Nanobody designs against a bacterial antibiotic biosynthesis monooxygenase

Target sequence: MPVLITAVVAGQTQEGYEQTMHALQPLLEQATGFIAHGAGMSPEGWRVFEIWETQAQASEFFAKHIHPNLPAGVTPKRTYLELHNLMVRPWPGSGHSLAGEATRTPPA

Starting nanobody, numbered sequentially along the chain: QVQLQESGGGLVQAGGSLRLSCAASGSTFRFYGMGWYRQAPGKQREFVAISNDEGTYYAGSVKGRFTISRDNAKNTVYLQMNSLEPEDTAVYYCNVQTNSGDYWGQGTQVTVSA

In silico complex, binder last:
């Protein structure tokens, strides 16, 4: 059952997020069961979502690659939702390349 | 809320064994993963082991020496640590992954003397 995982990361900034993702992106791209990652600023702070094929695959990734790098005493506030249905349309690139290339317009 | 109580730490000579326990209590939640991490002074926190619905997983540095197990009826995870080395000296933290979030214990000290 696919799972949607969401978190709010207190105190995170766009620059801090981008630095973290430079380290994590190659690991995510090779991770068994990883489907999608998205992030942005909200009124409550920096938000992240991920979609995985199973919660156990995400659990292993978090244990190996995320939890060791947390500051002492910091607890991620993740919520998990099992997805009854998942539909994904392939989307080339991050959206920046589409704006620069003029062949597709990234979503708003 | 989930509360975690670790126990079983202490001082042991190199080559010895310890068994850590972590009992989870609180509201009824689905537990997806239960595991152990450690942090030595001045070092980054390190993954040790996790048990989840698909299996058990170990850091390379402890594989073959440490065994994770859990008792689902008691919501308890264990870490059997054999052939301990001074480099295993650290505070060991329990972590549980639930449908409402992740929770950490306060840690238990393990000290391995030469």

All structures and binding outcomes here are computed predictions, not measurements.

The first design changes the binder's Tyr32 to Trp in CDR1, with Gln97 to Leu and Asp102 to Ser in CDR3. On the target, Tyr32 packs against Gln55, Gln97 hydrogen-bonds to Ser59, and Asp102 bonds to His67 and Tyr80 and pairs with Arg78. The variant shows reduced predicted binding. It finds no reliable pose, perhaps for want of those polar bonds.

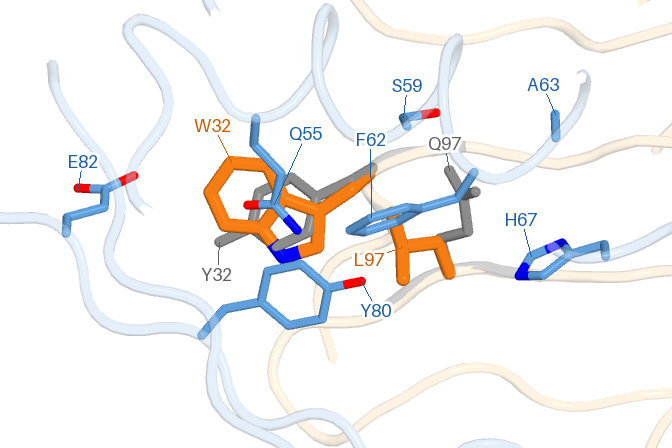
Gln97 to Leu and Tyr32 to Trp near target Gln55 and Ser59, with old side chains gray, new ones orange and target residues blue. Each close-up shows one of several predicted models, with close polar atoms joined by dashes; only those that persist from model to model count as bonds in the text.

Next, Gln97 to Glu alone alters the binder's partner for target Ser59. Its predicted effect on binding: probable impairment. The pose becomes uncertain, suggesting that this arrangement suits a neutral amide better than a charge.

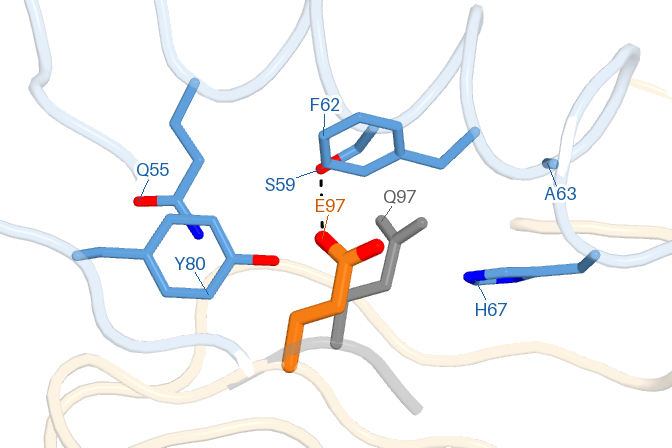
Gln97 to Glu near target Ser59 and Tyr80.

In CDR2, Glu54 to Arg replaces a side chain that hydrogen-bonds to target Thr54 and rests on Ala56. The takeaway: predicted binding deteriorates. No dependable pose emerges, possibly because arginine cannot accept that hydrogen bond.

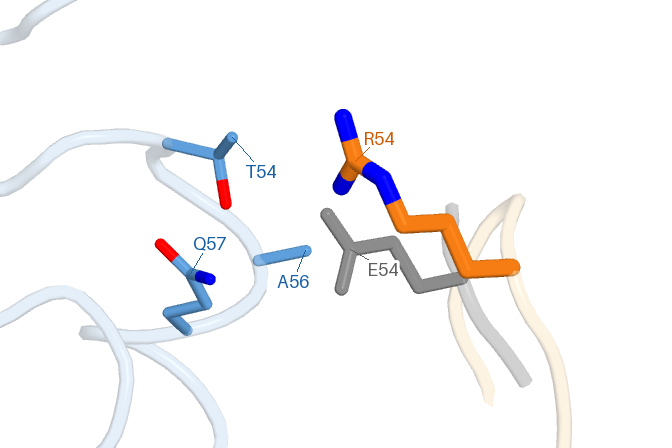
Glu54 to Arg near target Thr54 and Ala56.

Tyr32 to Leu, Asp53 to Ser, Gln97 to Tyr and Asp102 to Glu come together. CDR2's Asp53 only grazes target Ala56, while the others hold target Gln55, Ser59 and the Arg78 region. Given these edits, the binder is predicted to bind worse. Its placement is unresolved, and no single edit can be blamed.

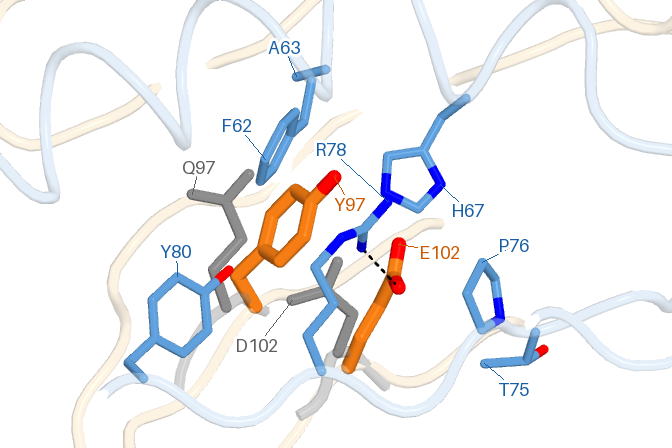
Gln97 to Tyr and Asp102 to Glu near target His67, Arg78 and Tyr80.

Another design combines Gly33 to Leu in CDR1, Tyr57 to Glu in CDR2 and Gln97 to Glu. Gly33 brushes target Ser59, Gln97 bonds to it, and Tyr57 lies against target Glu60. This variant shows weaker predicted binding. It has no settled pose; Glu97 is already unfavorable alone, and Glu57 may repel target Glu60.

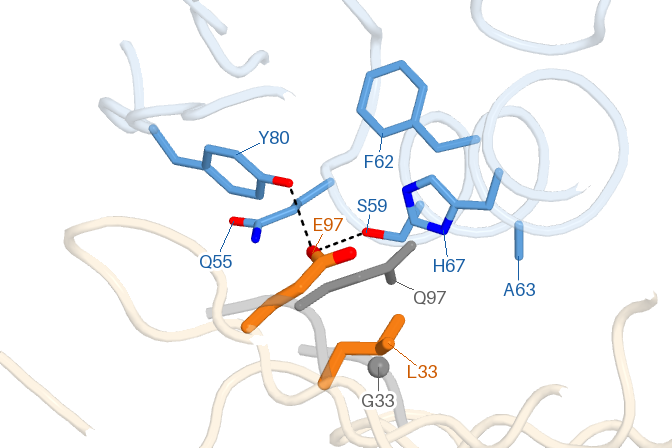
Gln97 to Glu and Gly33 to Leu near target Ser59 and Ala63.

Glu54 to Leu puts a hydrocarbon where the binder meets target Thr54 and Ala56. The modelled verdict: probable impairment. The pose is again doubtful, and as with arginine, losing the hydrogen-bond acceptor may matter.

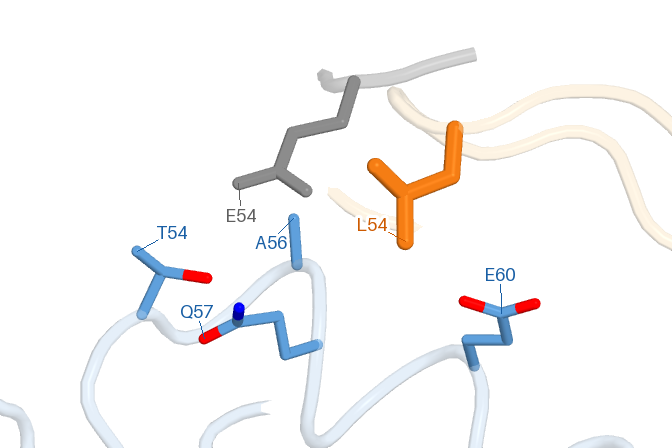
Glu54 to Leu near target Thr54 and Ala56.

Glu54 to Gly, at that same contact, is then joined by Asn95 to Trp, Asn99 to Ser and Gly101 to Glu. These three CDR3 residues only skim target His67, Tyr80 and Arg78. The takeaway: predicted binding improves greatly, and this design becomes the incumbent.

The binder shifts position. Trp95 packs on target His67 and Pro76 and bonds to the Pro76 backbone, while Glu101 forms a salt bridge with target Lys77 and lies against Thr79. Gly54 and Ser99 touch little. The framework gives up some packing on target Ala63 and His67 but reaches Ala72 and Thr75. The new ring and charge pair plausibly anchor this pose, though neither is tested alone.

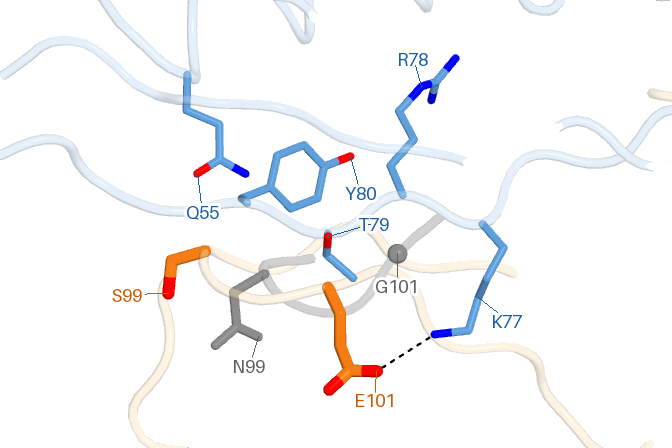
Gly101 to Glu and Asn99 to Ser near target Gln55, Lys77 and Thr79.

On this incumbent, CDR3 takes Ser99 to Arg, Ser100 to Val, Glu101 to Lys and Asp102 to Phe. Ser99 is peripheral, Glu101 pairs with target Lys77, and Ser100 and Asp102 make backbone bonds to target Tyr80 and Arg78, respectively. With these edits, the binder is expected to bind far worse. No credible pose remains, perhaps because the loop turns positive opposite target Lys77 and Arg78.

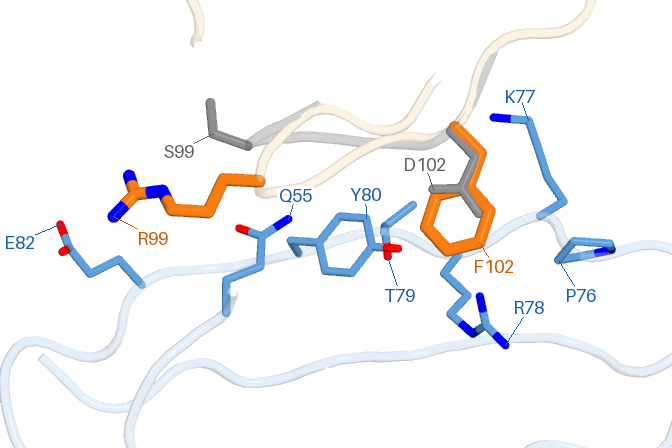
Asp102 to Phe and Ser99 to Arg near target Lys77, Arg78 and Tyr80.

Asn52 to Leu changes a CDR2 residue that hydrogen-bonds to the backbone of target Ser59. The variant shows reduced predicted binding. Leucine packs on target Ser59 and Glu60, but framework Tyr37 loses target Thr75. A branched hydrocarbon may fit this polar spot awkwardly.

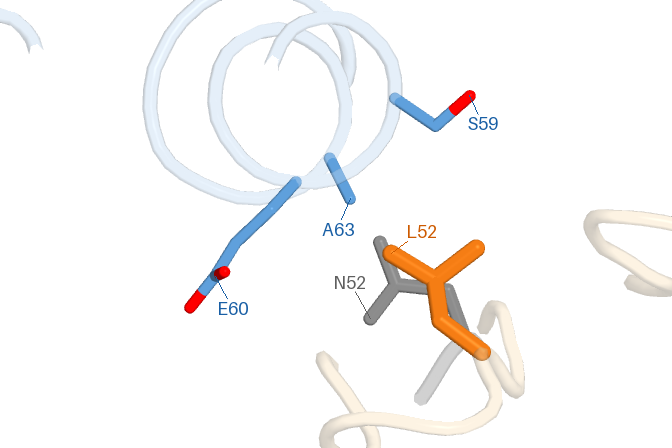
Asn52 to Leu near target Ser59 and Glu60.

The next design has Tyr32 to Phe, Asn52 to Ser, Tyr57 to Ile and Ser99 to Arg. On the target, Tyr32 covers Gln55, Ala56 and Ser59, Asn52 bonds to Ser59, Tyr57 covers Ala63 and Lys64, and Ser99 grazes Gln55 and Tyr80. The computed result: probable severe impairment. Phe32 disengages, and Ser52 and Ile57 only brush target Glu60. Arg99 gains a salt bridge to target Glu82, apparently too little to replace the lost hold on the helix.

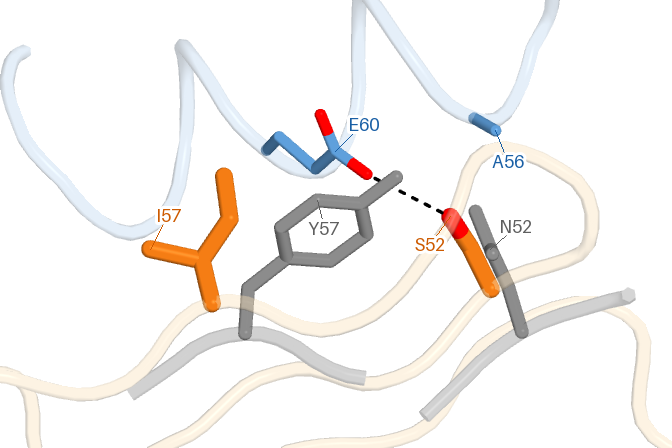
Tyr57 to Ile and Asn52 to Ser near target Ala56 and Glu60.

Gln97 to Glu returns in the shifted pose, where the glutamine bonds to target Ser59 and Tyr80 and packs on the latter. The takeaway: predicted binding improves, making this the incumbent. Glu97 keeps only the Ser59 bond, so the contacts do not explain the gain. The same edit hurts the starting design, so its value seems to depend on its surroundings.

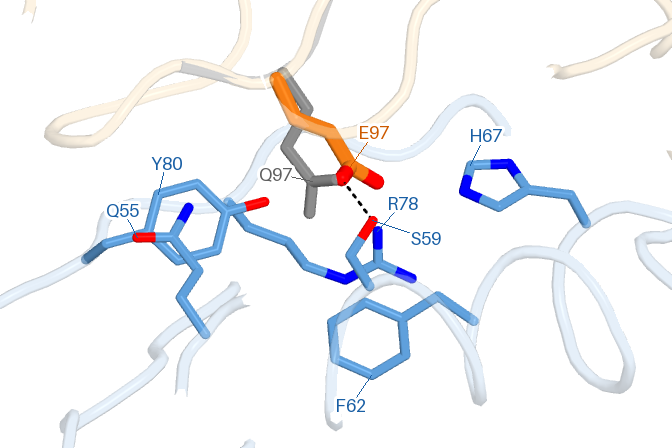
Gln97 to Glu near target Ser59, Arg78 and Tyr80.

Glu97 to Leu, Ser99 to Pro, Ser100 to Ala and Asp102 to Tyr follow. Ser99 touches little, but the others bond to target Ser59 and the stretch from Lys77 to Tyr80. So edited, the binder is predicted to bind much worse. Its pose is unreliable; two acids are gone, and proline may distort the loop.

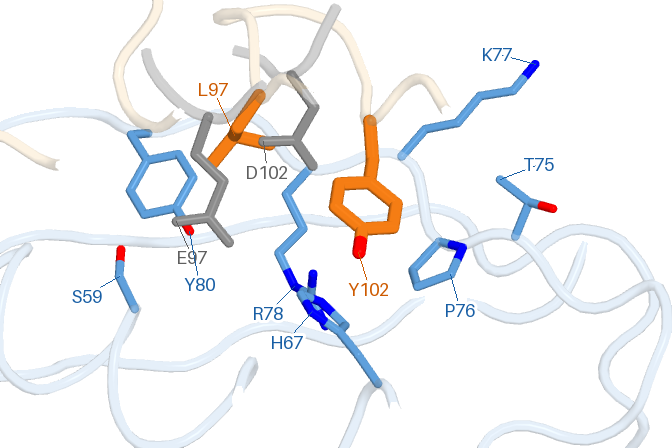
Asp102 to Tyr and Glu97 to Leu near target Ser59, Arg78 and Tyr80.

Trp95 to Asn, Ser99 to Asn and Ser100 to Arg alter the ring on target His67 and Pro76 and two serines beside target Tyr80. The variant shows weaker predicted binding. Asn99 and Arg100 keep the serines' contacts, but Asn95 has no stable partner, and Glu101 and Asp102 lose their bonds to target Lys77. The ring may help hold CDR3 in place.

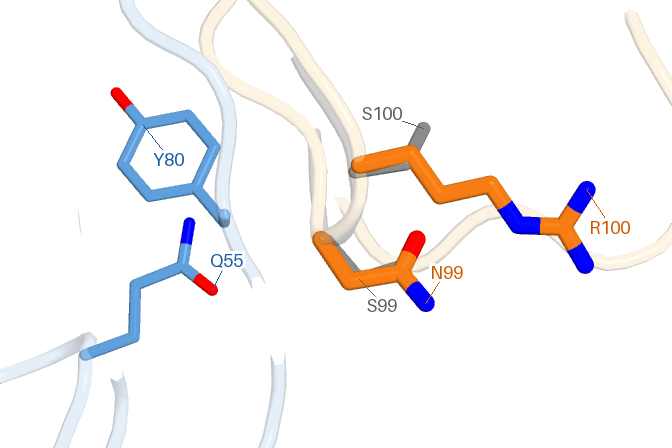
Ser100 to Arg and Ser99 to Asn near target Gln55 and Tyr80.

Asn52 to His, Thr98 to Asn and Glu101 to Gln change residues bonded to target Ser59, Gln55 and Lys77, respectively. Their modelled joint effect: probable heavy impairment. His52 packs on the target helix and Asn98 keeps its backbone bond, but Gln101 cannot form the salt bridge, and Trp95 leaves target Pro76. Lost charge and added bulk could both contribute.

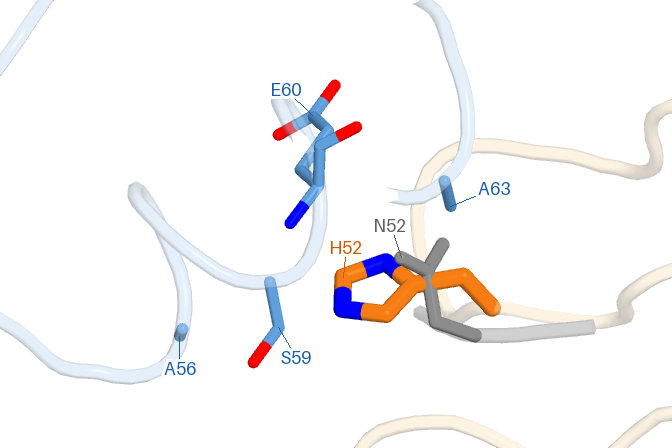
Asn52 to His near target Ser59, Glu60 and Ala63.

Next come Gly54 to Val, Trp95 to Asn, Ser100 to Arg and Glu101 to Gly. On the target, Gly54 skims Glu60, Trp95 covers His67 and Pro76, Ser100 bonds to Tyr80 and Glu101 pairs with Lys77. The takeaway: predicted binding deteriorates. Val54 packs on target Glu60 and Asp102 pairs with target Arg78, but the three edited CDR3 positions keep only glancing contacts, which probably outweighs those gains.

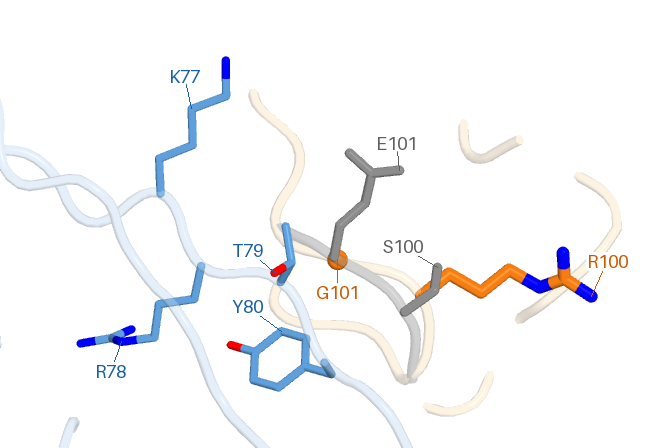
Glu101 to Gly and Ser100 to Arg near target Lys77 and Tyr80.

Tyr32 to Leu, Trp95 to Asn and Asp102 to Glu replace residues lying on target Gln55 and Ala56, His67 and Pro76, and Lys77, Arg78 and Tyr80, respectively. Given these, the binder is expected to bind far worse. Glu102 pairs with target Arg78, but Leu32 and Asn95 contribute little, and the framework slides back toward target Ala63. Removing both rings probably frees the pose to move.

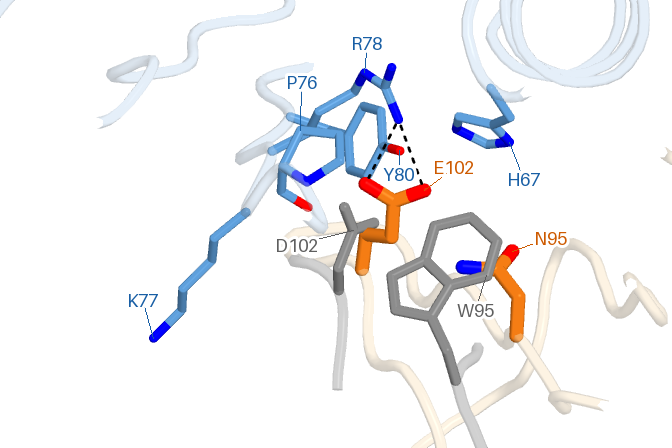
Asp102 to Glu and Trp95 to Asn near target His67, Pro76 and Arg78.

Gly33 to Asp comes with Asn52 to Gly and Tyr58 to Pro in CDR2. Gly33 grazes target Ser59, Asn52 hydrogen-bonds to it, and Tyr58 brushes target Pro68. The variant shows improved predicted binding and becomes the incumbent. Asp33 packs on target Ser59, while Gly52 and Pro58 make little or no contact. Glycine may let CDR2 settle closer, but the credit cannot be divided.

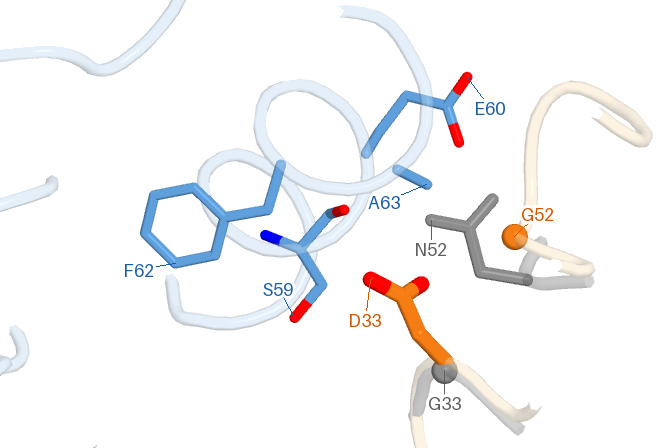
Asn52 to Gly and Gly33 to Asp near target Ser59 and Glu60.

Gly52 to Lys adds a long side chain where the binder skims target Glu60 and Ala63. The modelled verdict: probable severe impairment. Lysine packs on target Glu60 without a salt bridge, and Asp33 loses target Ser59. As with leucine here, crowding is a plausible cause.

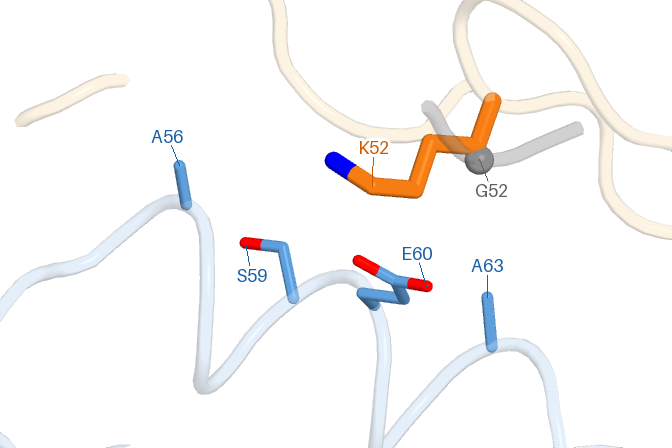
Gly52 to Lys near target Ser59, Glu60 and Ala63.

Asp33 to Leu changes the CDR1 residue resting on target Ser59. The takeaway: predicted binding deteriorates. Leucine retains that contact and adds target Ala63, and Glu97 gains a bond to target Tyr80. These contacts do not explain the decline, though a smaller, polar group may suit the site better.

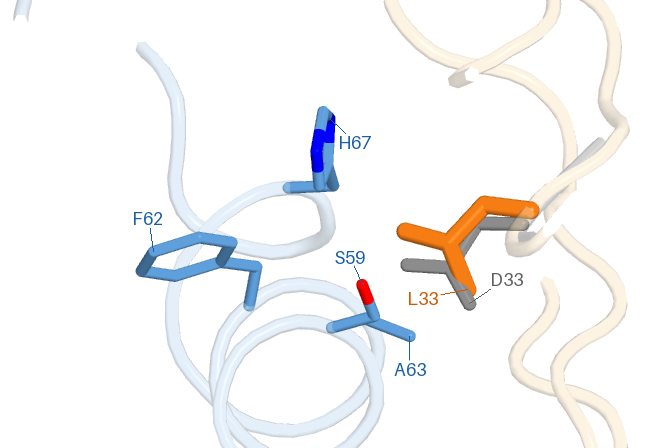
Asp33 to Leu near target Ser59 and Ala63.

The best design overall is the incumbent carrying Gly33 to Asp, Asn52 to Gly, Glu54 to Gly, Tyr58 to Pro, Asn95 to Trp, Gln97 to Glu, Asn99 to Ser and Gly101 to Glu. It is predicted to bind far better than the start, with a confidently modelled interface.

Final sequence: QVQLQESGGGLVQAGGSLRLSCAASGSTFRFYDMGWYRQAPGKQREFVAISGDGGTYPAGSVKGRFTISRDNAKNTVYLQMNSLEPEDTAVYYCWVETSSEDYWGQGTQVTVSA

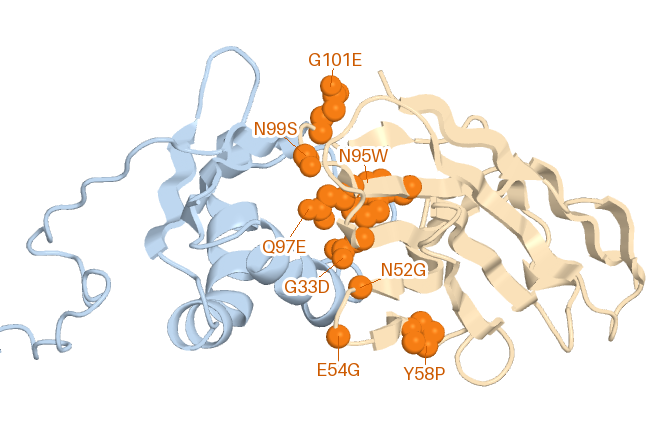
The whole final complex, with the target pale blue, the binder pale orange and side chains differing from the start as orange spheres.

The predictions favor a binder that spans the target's Gln55 to Lys64 helix, the following loop and the Arg78 to Tyr80 strand. In CDR3, they favor a large ring at 95 over target His67 and Pro76, Glu101 opposite target Lys77, and Asp102 along the strand, although these are only tested in combinations. Once that pose is established, Glu97 suits target Ser59.

Along the helix, the favored binder keeps Tyr32 and Tyr57, with aspartate at 33 and glycine at 52 and 54. Its framework Tyr37, Gln44, Arg45 and Phe47, along with Trp104, hold the target loop. The predictions disfavor bulk at 52, leucine at 33, and combinations that strip away the aromatic rings or make CDR3 less acidic.